Interviewer: The target is a DUF2147 domain-containing protein from Alphaproteobacteria: MGRVSKGIAFAVLAIGVATPAVAGDPTGNYQRKNGDKVHVWVAEDKLYCRITEGKKKDFEMCHGMSPQGEAWFGKKMKHPGMPGFMTFNGTVTHDAKSIKIKGCAMGKSMCDSEVWTKLD

The starting binder is a nanobody, numbered sequentially along its chain: QVQLVESGGGLVQPGGSLRLSCAASGSISSDYVRGWYRQAPGKQRELVAHIRVLFGRDYADSVKGRFTISRDNAKNTVYLQMNSLKPEDTAVYYCNEVENTGDTSPLTSLPGYGSWGQGTQVTVSS

Modelled complex:
Amino acid sequence: MGRVSKGIAFAVLAIGVATPAVAGDPTGNYQRKNGDKVHVWVAEDKLYCRITEGKKKDFEMCHGMSPQGEAWFGKKMKHPGMPGFMTFNGTVTHDAKSIKIKGCAMGKSMCDSEVWTKLD
Amino acid sequence: QVQLVESGGGLVQPGGSLRLSCAASGSISSDYVRGWYRQAPGKQRELVAHIRVLFGRDYADSVKGRFTISRDNAKNTVYLQMNSLKPEDTAVYYCNEVENTGDTSPLTSLPGYGSWGQGTQVTVSS
Repeated sequence: MGRVSKGIAFAVLAIGVATPAVAGDPTGNYQRKNGDKVHVWVAEDKLYCRITEGKKKDFEMCHGMSPQGEAWFGKKMKHPGMPGFMTFNGTVTHDAKSIKIKGCAMGKSMCDSEVWTKLD
Repeated sequence: QVQLVESGGGLVQPGGSLRLSCAASGSISSDYVRGWYRQAPGKQRELVAHIRVLFGRDYADSVKGRFTISRDNAKNTVYLQMNSLKPEDTAVYYCNEVENTGDTSPLTSLPGYGSWGQGTQVTVSS
């Protein structure tokens, strides 16, 4: 005799929103290859970063980036090595000991990246 | 494989100017750091300048204010404008390209790292 199971009664108990991948909290102090120090923090689910030591002290590179999968995303970002009138769309990814900022300008025809090493 | 060809070297008097070119061909990286290095006889190869696609450029202190690195993306060419040349600028100048993994800026110090041109001689002498 066959098994008869009409068990579609399992309505989704959860809200029906898939659990998204969380970007993680990269809060901490980092060092750029040129020696600048950068503080990274998260507030109200947005990522911020600012140069705290170096020629361009107080320069904000990350100003309210939003979580996007396992990364953070921002538009119209600024970088201290770019002319003041230029912006880029960027992503921040991270692991336990580093942050990578990757960005593109001019419709993705110009892309670049930079890695910062976490300080203790 | 990327191939790099330098040109523009030569003999110039102190105070003069030269413009070096580094033309890239073949399998060019989409996210690179390019630089100029120089080596005088009996000396170690040293960084002169490098340029990134977006995030800027850097110079050795000994050339800052006198040399300018730039690029023309349409020609896949990087330039080094050298002004106010001094006898101590005499060297073979090499172009270099490394893949930008984010770990290579501002300096890639290992001589065998990345792709290198054949070099172009710059001589500053009266």

Where do they meet?

Designer: Mainly along the target's strand from Met110 to Val115, where binder loops CDR1, CDR2 and CDR3 converge on the target's Asp112. All structures and binding outcomes here are computed, not measured.

Interviewer: The first trial puts valine in place of the binder's Asp31, in CDR1. What happens?

Designer: It ranks worse, so the starting design stays. Asp31 lies against the target's Asp112, like charge beside like. Valine removes that charge but yields no reliable pose, so this spot may need a polar group.

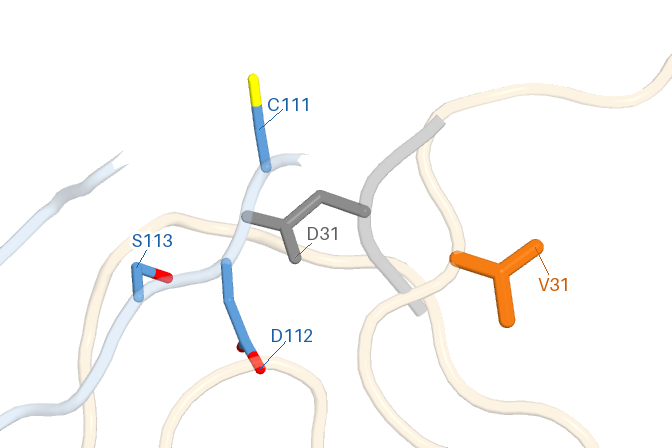
Valine in place of Asp31, overlaid on the earlier pose near target Asp112, with the old side chain gray, the new orange and target residues blue. Here and below, any dashes link polar atoms that lie close in one sampled model; the text goes by what most predictions agree on, which may be fewer bonds.

Interviewer: What about leucine in place of Phe55 in CDR2, with isoleucine in place of Asn100 in CDR3?

Designer: Computed binding goes down, and both are dropped. Phe55 rests against the target's His79, Met82 and Phe88, while Asn100 hydrogen-bonds to its Asp112 and Ser113. The variant's placement is uncertain; losing either the ring or the amide could be responsible.

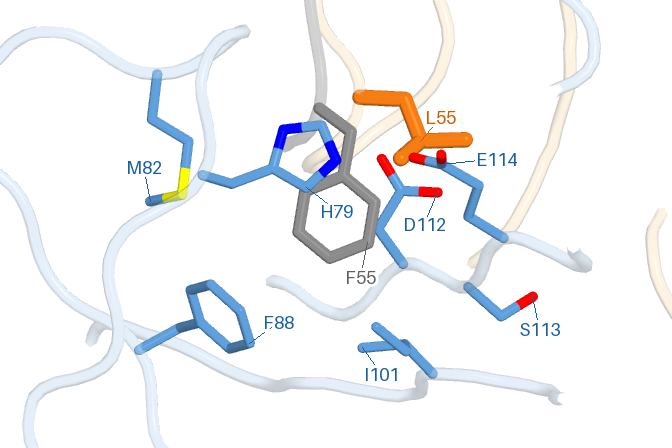
Leucine in place of Phe55, overlaid on the earlier pose near target His79, Met82 and Phe88.

Interviewer: And asparagine in place of Ser30, in CDR1?

Designer: That is predicted to bind better and becomes the running best. Serine only grazes the target's Cys111. Asparagine hydrogen-bonds to the target's Lys108 backbone, packs against Ser109 and Cys111, and pairs backbones with Cys111. Its longer reach probably helps anchor the loop.

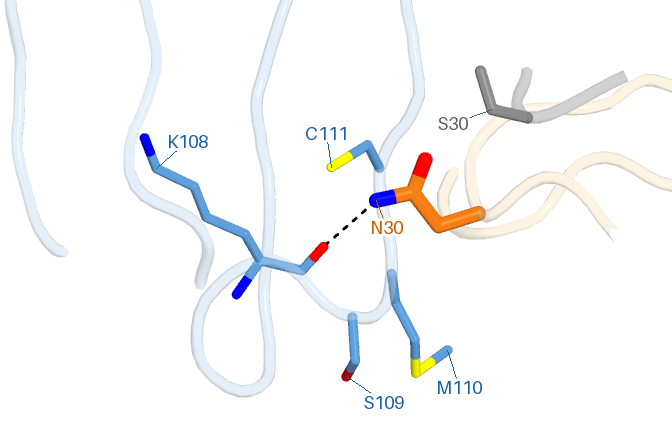
Asparagine in place of Ser30, with target Lys108 through Cys111.

Interviewer: How does CDR3 take isoleucine in place of Thr101 and serine in place of Gly102?

Designer: The pair ranks far worse and is discarded. The original residues hydrogen-bond through their backbones, Thr101 to the target's Lys100 and Gly102 to its Ser113 and Val115. No dependable pose emerges, and larger side chains may disturb that close approach.

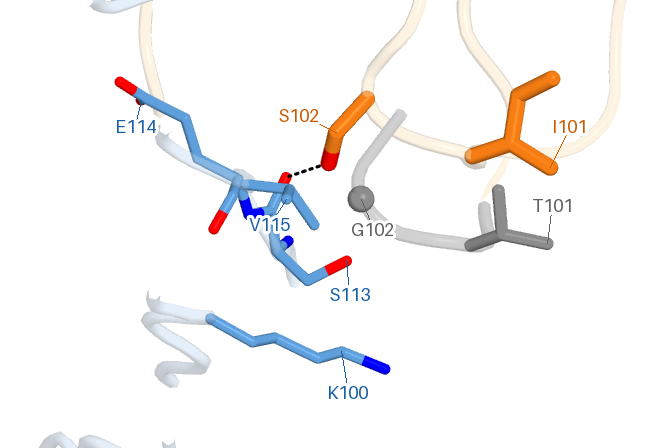
Isoleucine in place of Thr101 and serine in place of Gly102, with target Lys100, Ser113 and Val115.

Interviewer: In CDR2, what comes of isoleucine in place of Val53 and tryptophan in place of Phe55?

Designer: They are predicted to boost binding, and both carry forward. Tryptophan keeps phenylalanine's contacts and also reaches the target's Ile101, Lys102 and Gly103. Isoleucine holds the target's Met110 but loses Cys111 and a backbone hydrogen bond to Asp112. The broader ring is a plausible explanation, though neither change is tested alone.

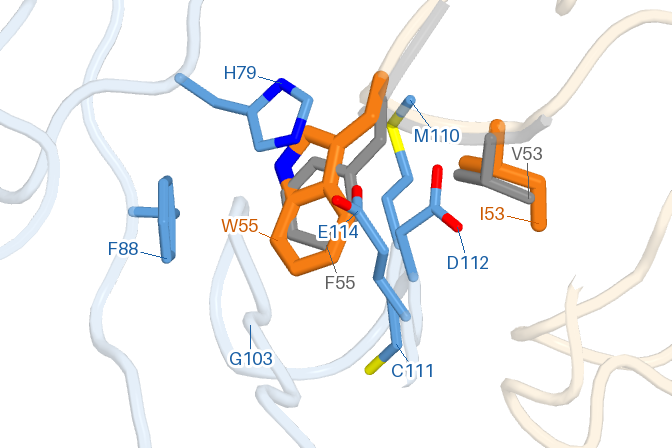
Isoleucine in place of Val53 and tryptophan in place of Phe55, with target His79, Phe88, Gly103 and Met110.

Interviewer: Next is tyrosine in place of Arg52 in CDR2, plus asparagine in place of Thr104 in CDR3.

Designer: The calculation strongly disfavors them, so neither stays. Arg52 forms a salt bridge with the target's Asp112 and hydrogen-bonds to its Ser113 backbone, whereas Thr104 has no lasting contact. The new pose is unresolved, but losing the positive charge is the likelier cause.

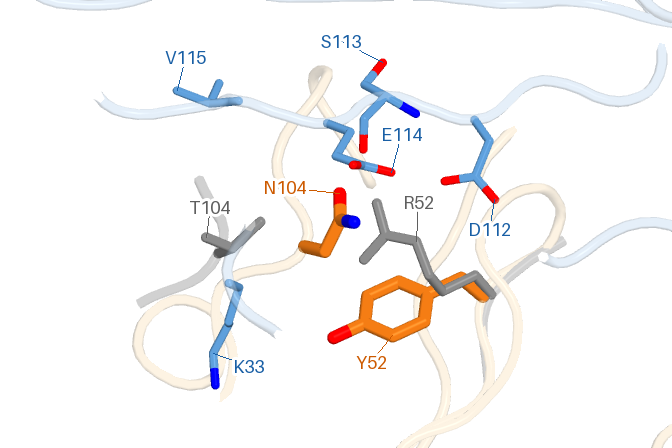
Tyrosine in place of Arg52 and asparagine in place of Thr104, overlaid on the earlier pose near target Lys33, Asp112 and Ser113.

Interviewer: What does threonine in place of Asp103 do in CDR3?

Designer: It is predicted to bind much worse and is set aside. Aspartate brushes the target's Val115, and threonine packs against it more fully, so the contacts don't explain the fall.

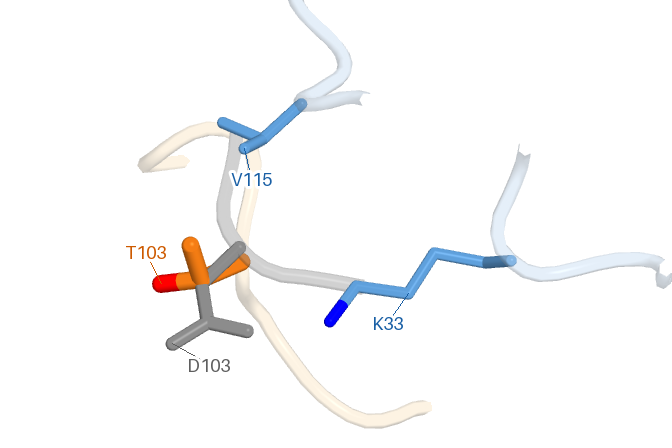
Threonine in place of Asp103, with target Lys33 and Val115.

Interviewer: And serine in place of Asn30, alongside aspartate in place of Gly102?

Designer: Computed binding drops sharply, leaving the running best unchanged. No pose is trustworthy. Serine undoes the earlier CDR1 gain, and aspartate may crowd the spot where glycine pairs with the target's Val115 backbone.

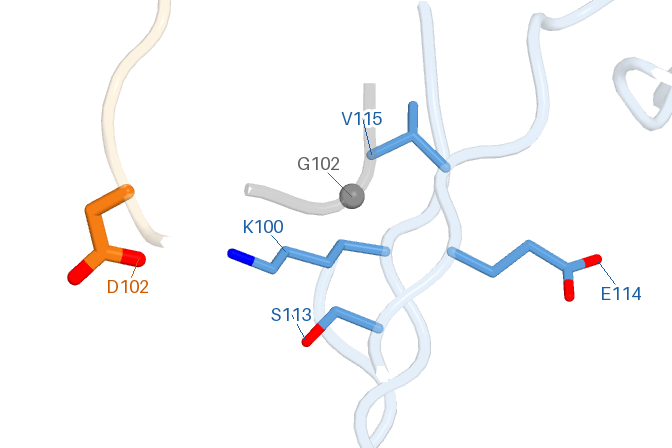
Aspartate in place of Gly102, overlaid on the earlier pose near target Glu114 and Val115.

Interviewer: Now asparagine in place of Asp31 comes with threonine in place of Asp103.

Designer: This ranks better and is the new running best. Asn31 retains aspartate's packing against the target's Cys111 and Asp112 and its hydrogen bond to Ser113, without the like charge. Thr103 again meets the target's Val115. Since threonine alone ranks far worse, asparagine makes the difference, probably by easing repulsion while staying polar, unlike valine.

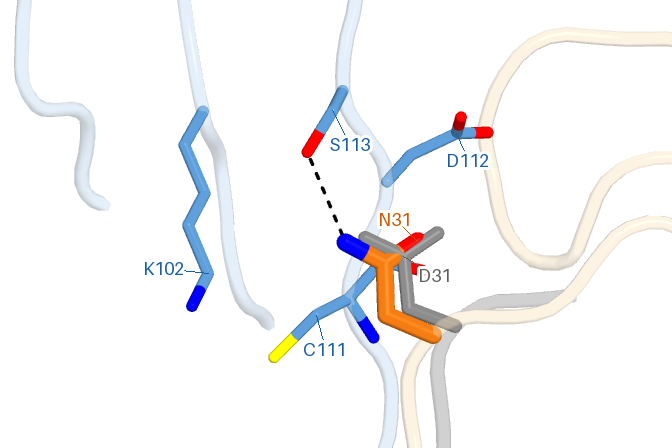
Asparagine in place of Asp31, with target Cys111, Asp112 and Ser113.

Interviewer: What follows from aspartate in place of Asn31 and phenylalanine in place of Trp55?

Designer: Predicted binding is greatly diminished, and neither is kept. Aspartate brings like charge back beside the target's Asp112 and loses the Ser113 hydrogen bond. Phenylalanine gives up the target's Ile101 through Gly103, and the binder's Arg52 now lies near another positive charge, the target's Lys33.

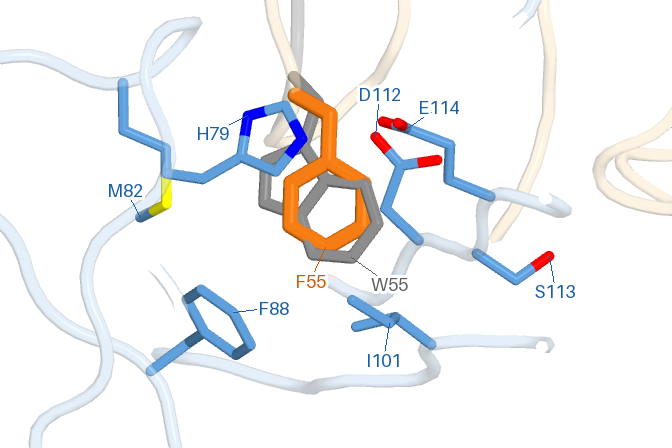
Phenylalanine in place of Trp55, with target His79, Met82, Phe88 and Ile101.

Interviewer: How about leucine in place of Gly56, in CDR2?

Designer: It ranks far worse, so glycine stays. Gly56 only skims the target's Gly81, and the leucine variant has no convincing pose. There may be too little room, or the loop may need glycine's backbone freedom.

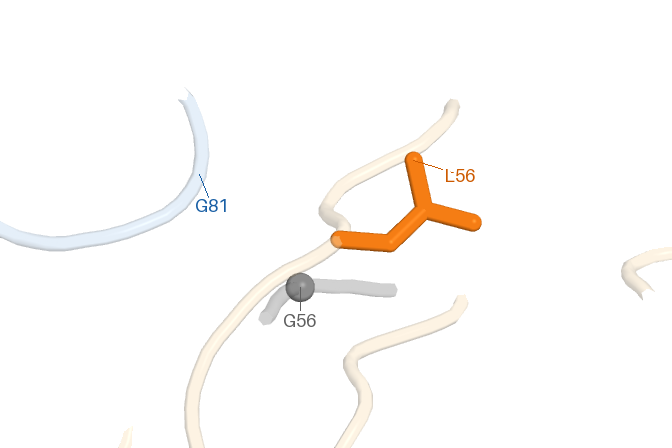
Leucine in place of Gly56, overlaid on the earlier pose near target Gly81.

Interviewer: In CDR3, what about glutamate in place of Thr103 and glycine in place of Ser105?

Designer: The calculation favors them, and both join the running best. Glutamate keeps the packing against the target's Val115 and adds a salt bridge to its Lys33, plausibly through greater reach than aspartate has. Glycine, like serine, hardly meets that lysine, but the binder's Pro106 now settles against the target's Lys33 and Asn34. Either change could contribute.

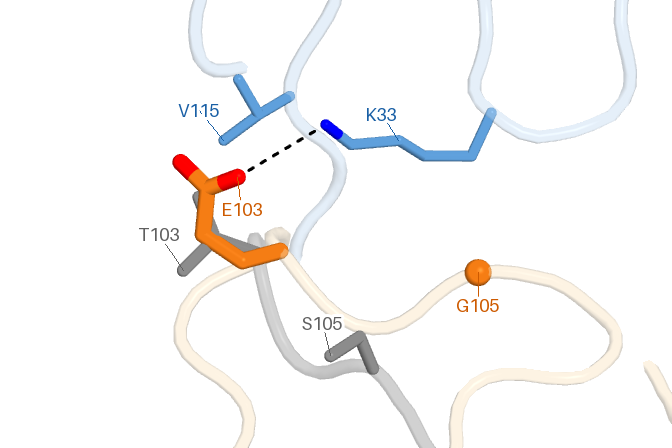
Glutamate in place of Thr103 and glycine in place of Ser105, with target Lys33 and Val115.

Interviewer: On this background, how do aspartate in place of Asn31 and phenylalanine in place of Trp55 fare?

Designer: They rank worse, less severely than before, and are dropped. Aspartate now keeps the hydrogen bond to the target's Ser113 and gains a salt bridge to its Lys102, which may soften the loss. But it still neighbors the target's Asp112, and phenylalanine again covers less surface.

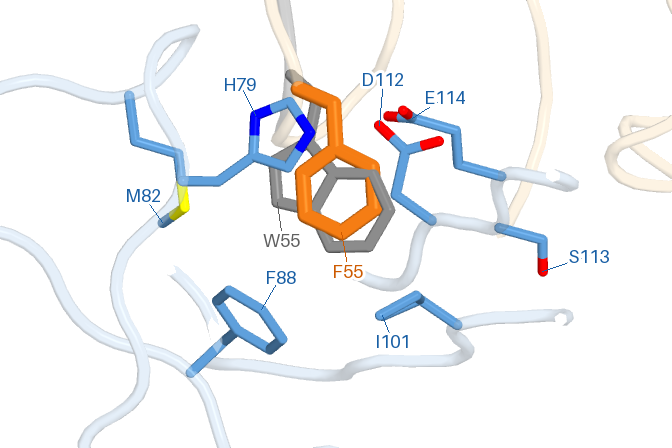
Phenylalanine in place of Trp55, with target Phe88, Ile101 and Glu114.

Interviewer: And phenylalanine in place of Trp55 with isoleucine in place of Thr101?

Designer: That combination is predicted to bind far worse and is not retained. Tryptophan's broad packing and Thr101's backbone bond to the target's Lys100 are both at stake, but without a credible pose their shares are unclear.

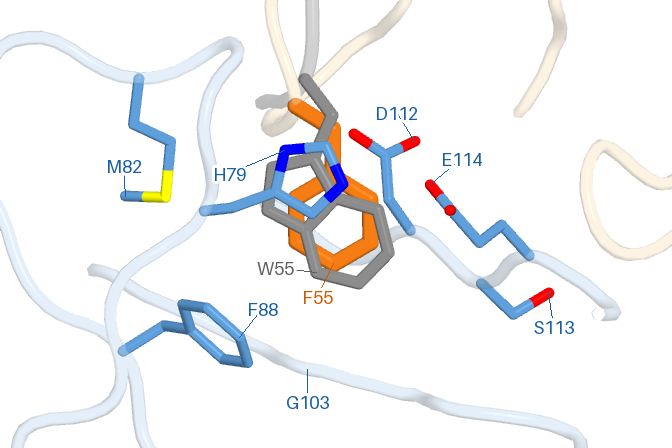
Phenylalanine in place of Trp55, with target His79, Phe88 and Gly103.

Interviewer: What of isoleucine in place of Leu54 in CDR2, with phenylalanine in place of Asn100?

Designer: Computed binding falls steeply, so the running best holds. Leu54 nestles against the target's Cys104, Ala105 and Met110 through Asp112, and Asn100 hydrogen-bonds to that aspartate. The geometry becomes uncertain. Isoleucine's branching may fit poorly, and phenylalanine's ring cannot replace the amide's bond.

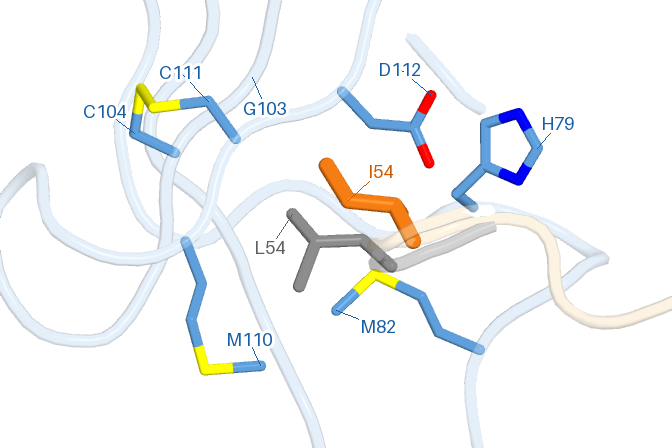
Isoleucine in place of Leu54, overlaid on the earlier pose near target Cys104, Met110 and Cys111.

Interviewer: And valine in place of Leu54, with alanine in place of Gly105?

Designer: These are heavily disfavored too, and left out, with no firm pose. Valine is shorter than leucine and, like isoleucine, branches next to the backbone, which may spoil the packing. Alanine could instead disturb CDR3 near the target's Lys33.

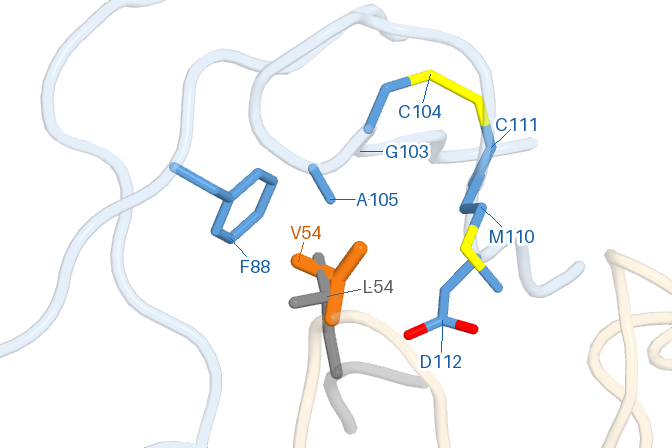
Valine in place of Leu54, with target Cys104, Ala105 and Met110.

Interviewer: Which design is best overall?

Designer: The one carrying Asn30, Asn31, Ile53, Trp55, Glu103 and Gly105. It ranks far better than the start, with a confidently modelled interface: QVQLVESGGGLVQPGGSLRLSCAASGSISNNYVRGWYRQAPGKQRELVAHIRILWGRDYADSVKGRFTISRDNAKNTVYLQMNSLKPEDTAVYYCNEVENTGETGPLTSLPGYGSWGQGTQVTVSS

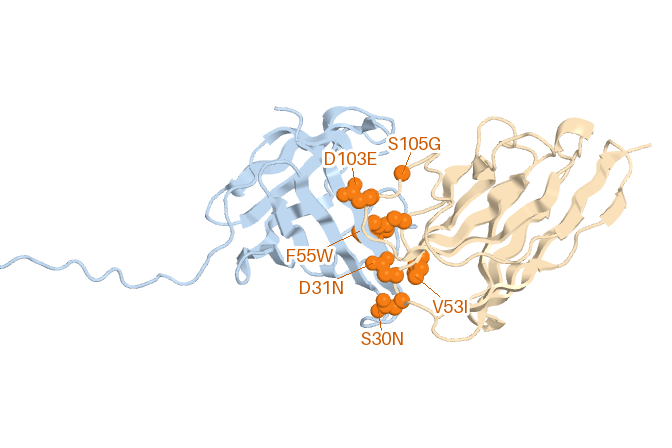
The whole final complex, target pale blue and binder pale orange, with side chains that differ from the start as orange spheres.

Interviewer: So what does this target want from a binder?

Designer: The predictions favor surrounding its Asp112 with positive or neutral polar partners: the binder's Arg52, Asn31 and Asn100. Beside them, they favor asparagine at binder position 30 to reach the target's backbone, leucine at 54 against its Cys104 and Met110, and a broad aromatic at 55 spanning its His79, Phe88 and Ile101. In CDR3, they favor keeping the backbone bonds of Thr101 and Gly102, with a long acidic side chain at 103 facing the target's Lys33.

They disfavor aspartate or valine at binder position 31 and bulk at 56. With less certainty, because those changes come in pairs, they also argue against losing the charge at 52, branching near the backbone at 54, shrinking the ring at 55, hydrophobic replacements at 100 or 101, and any side chain at 102.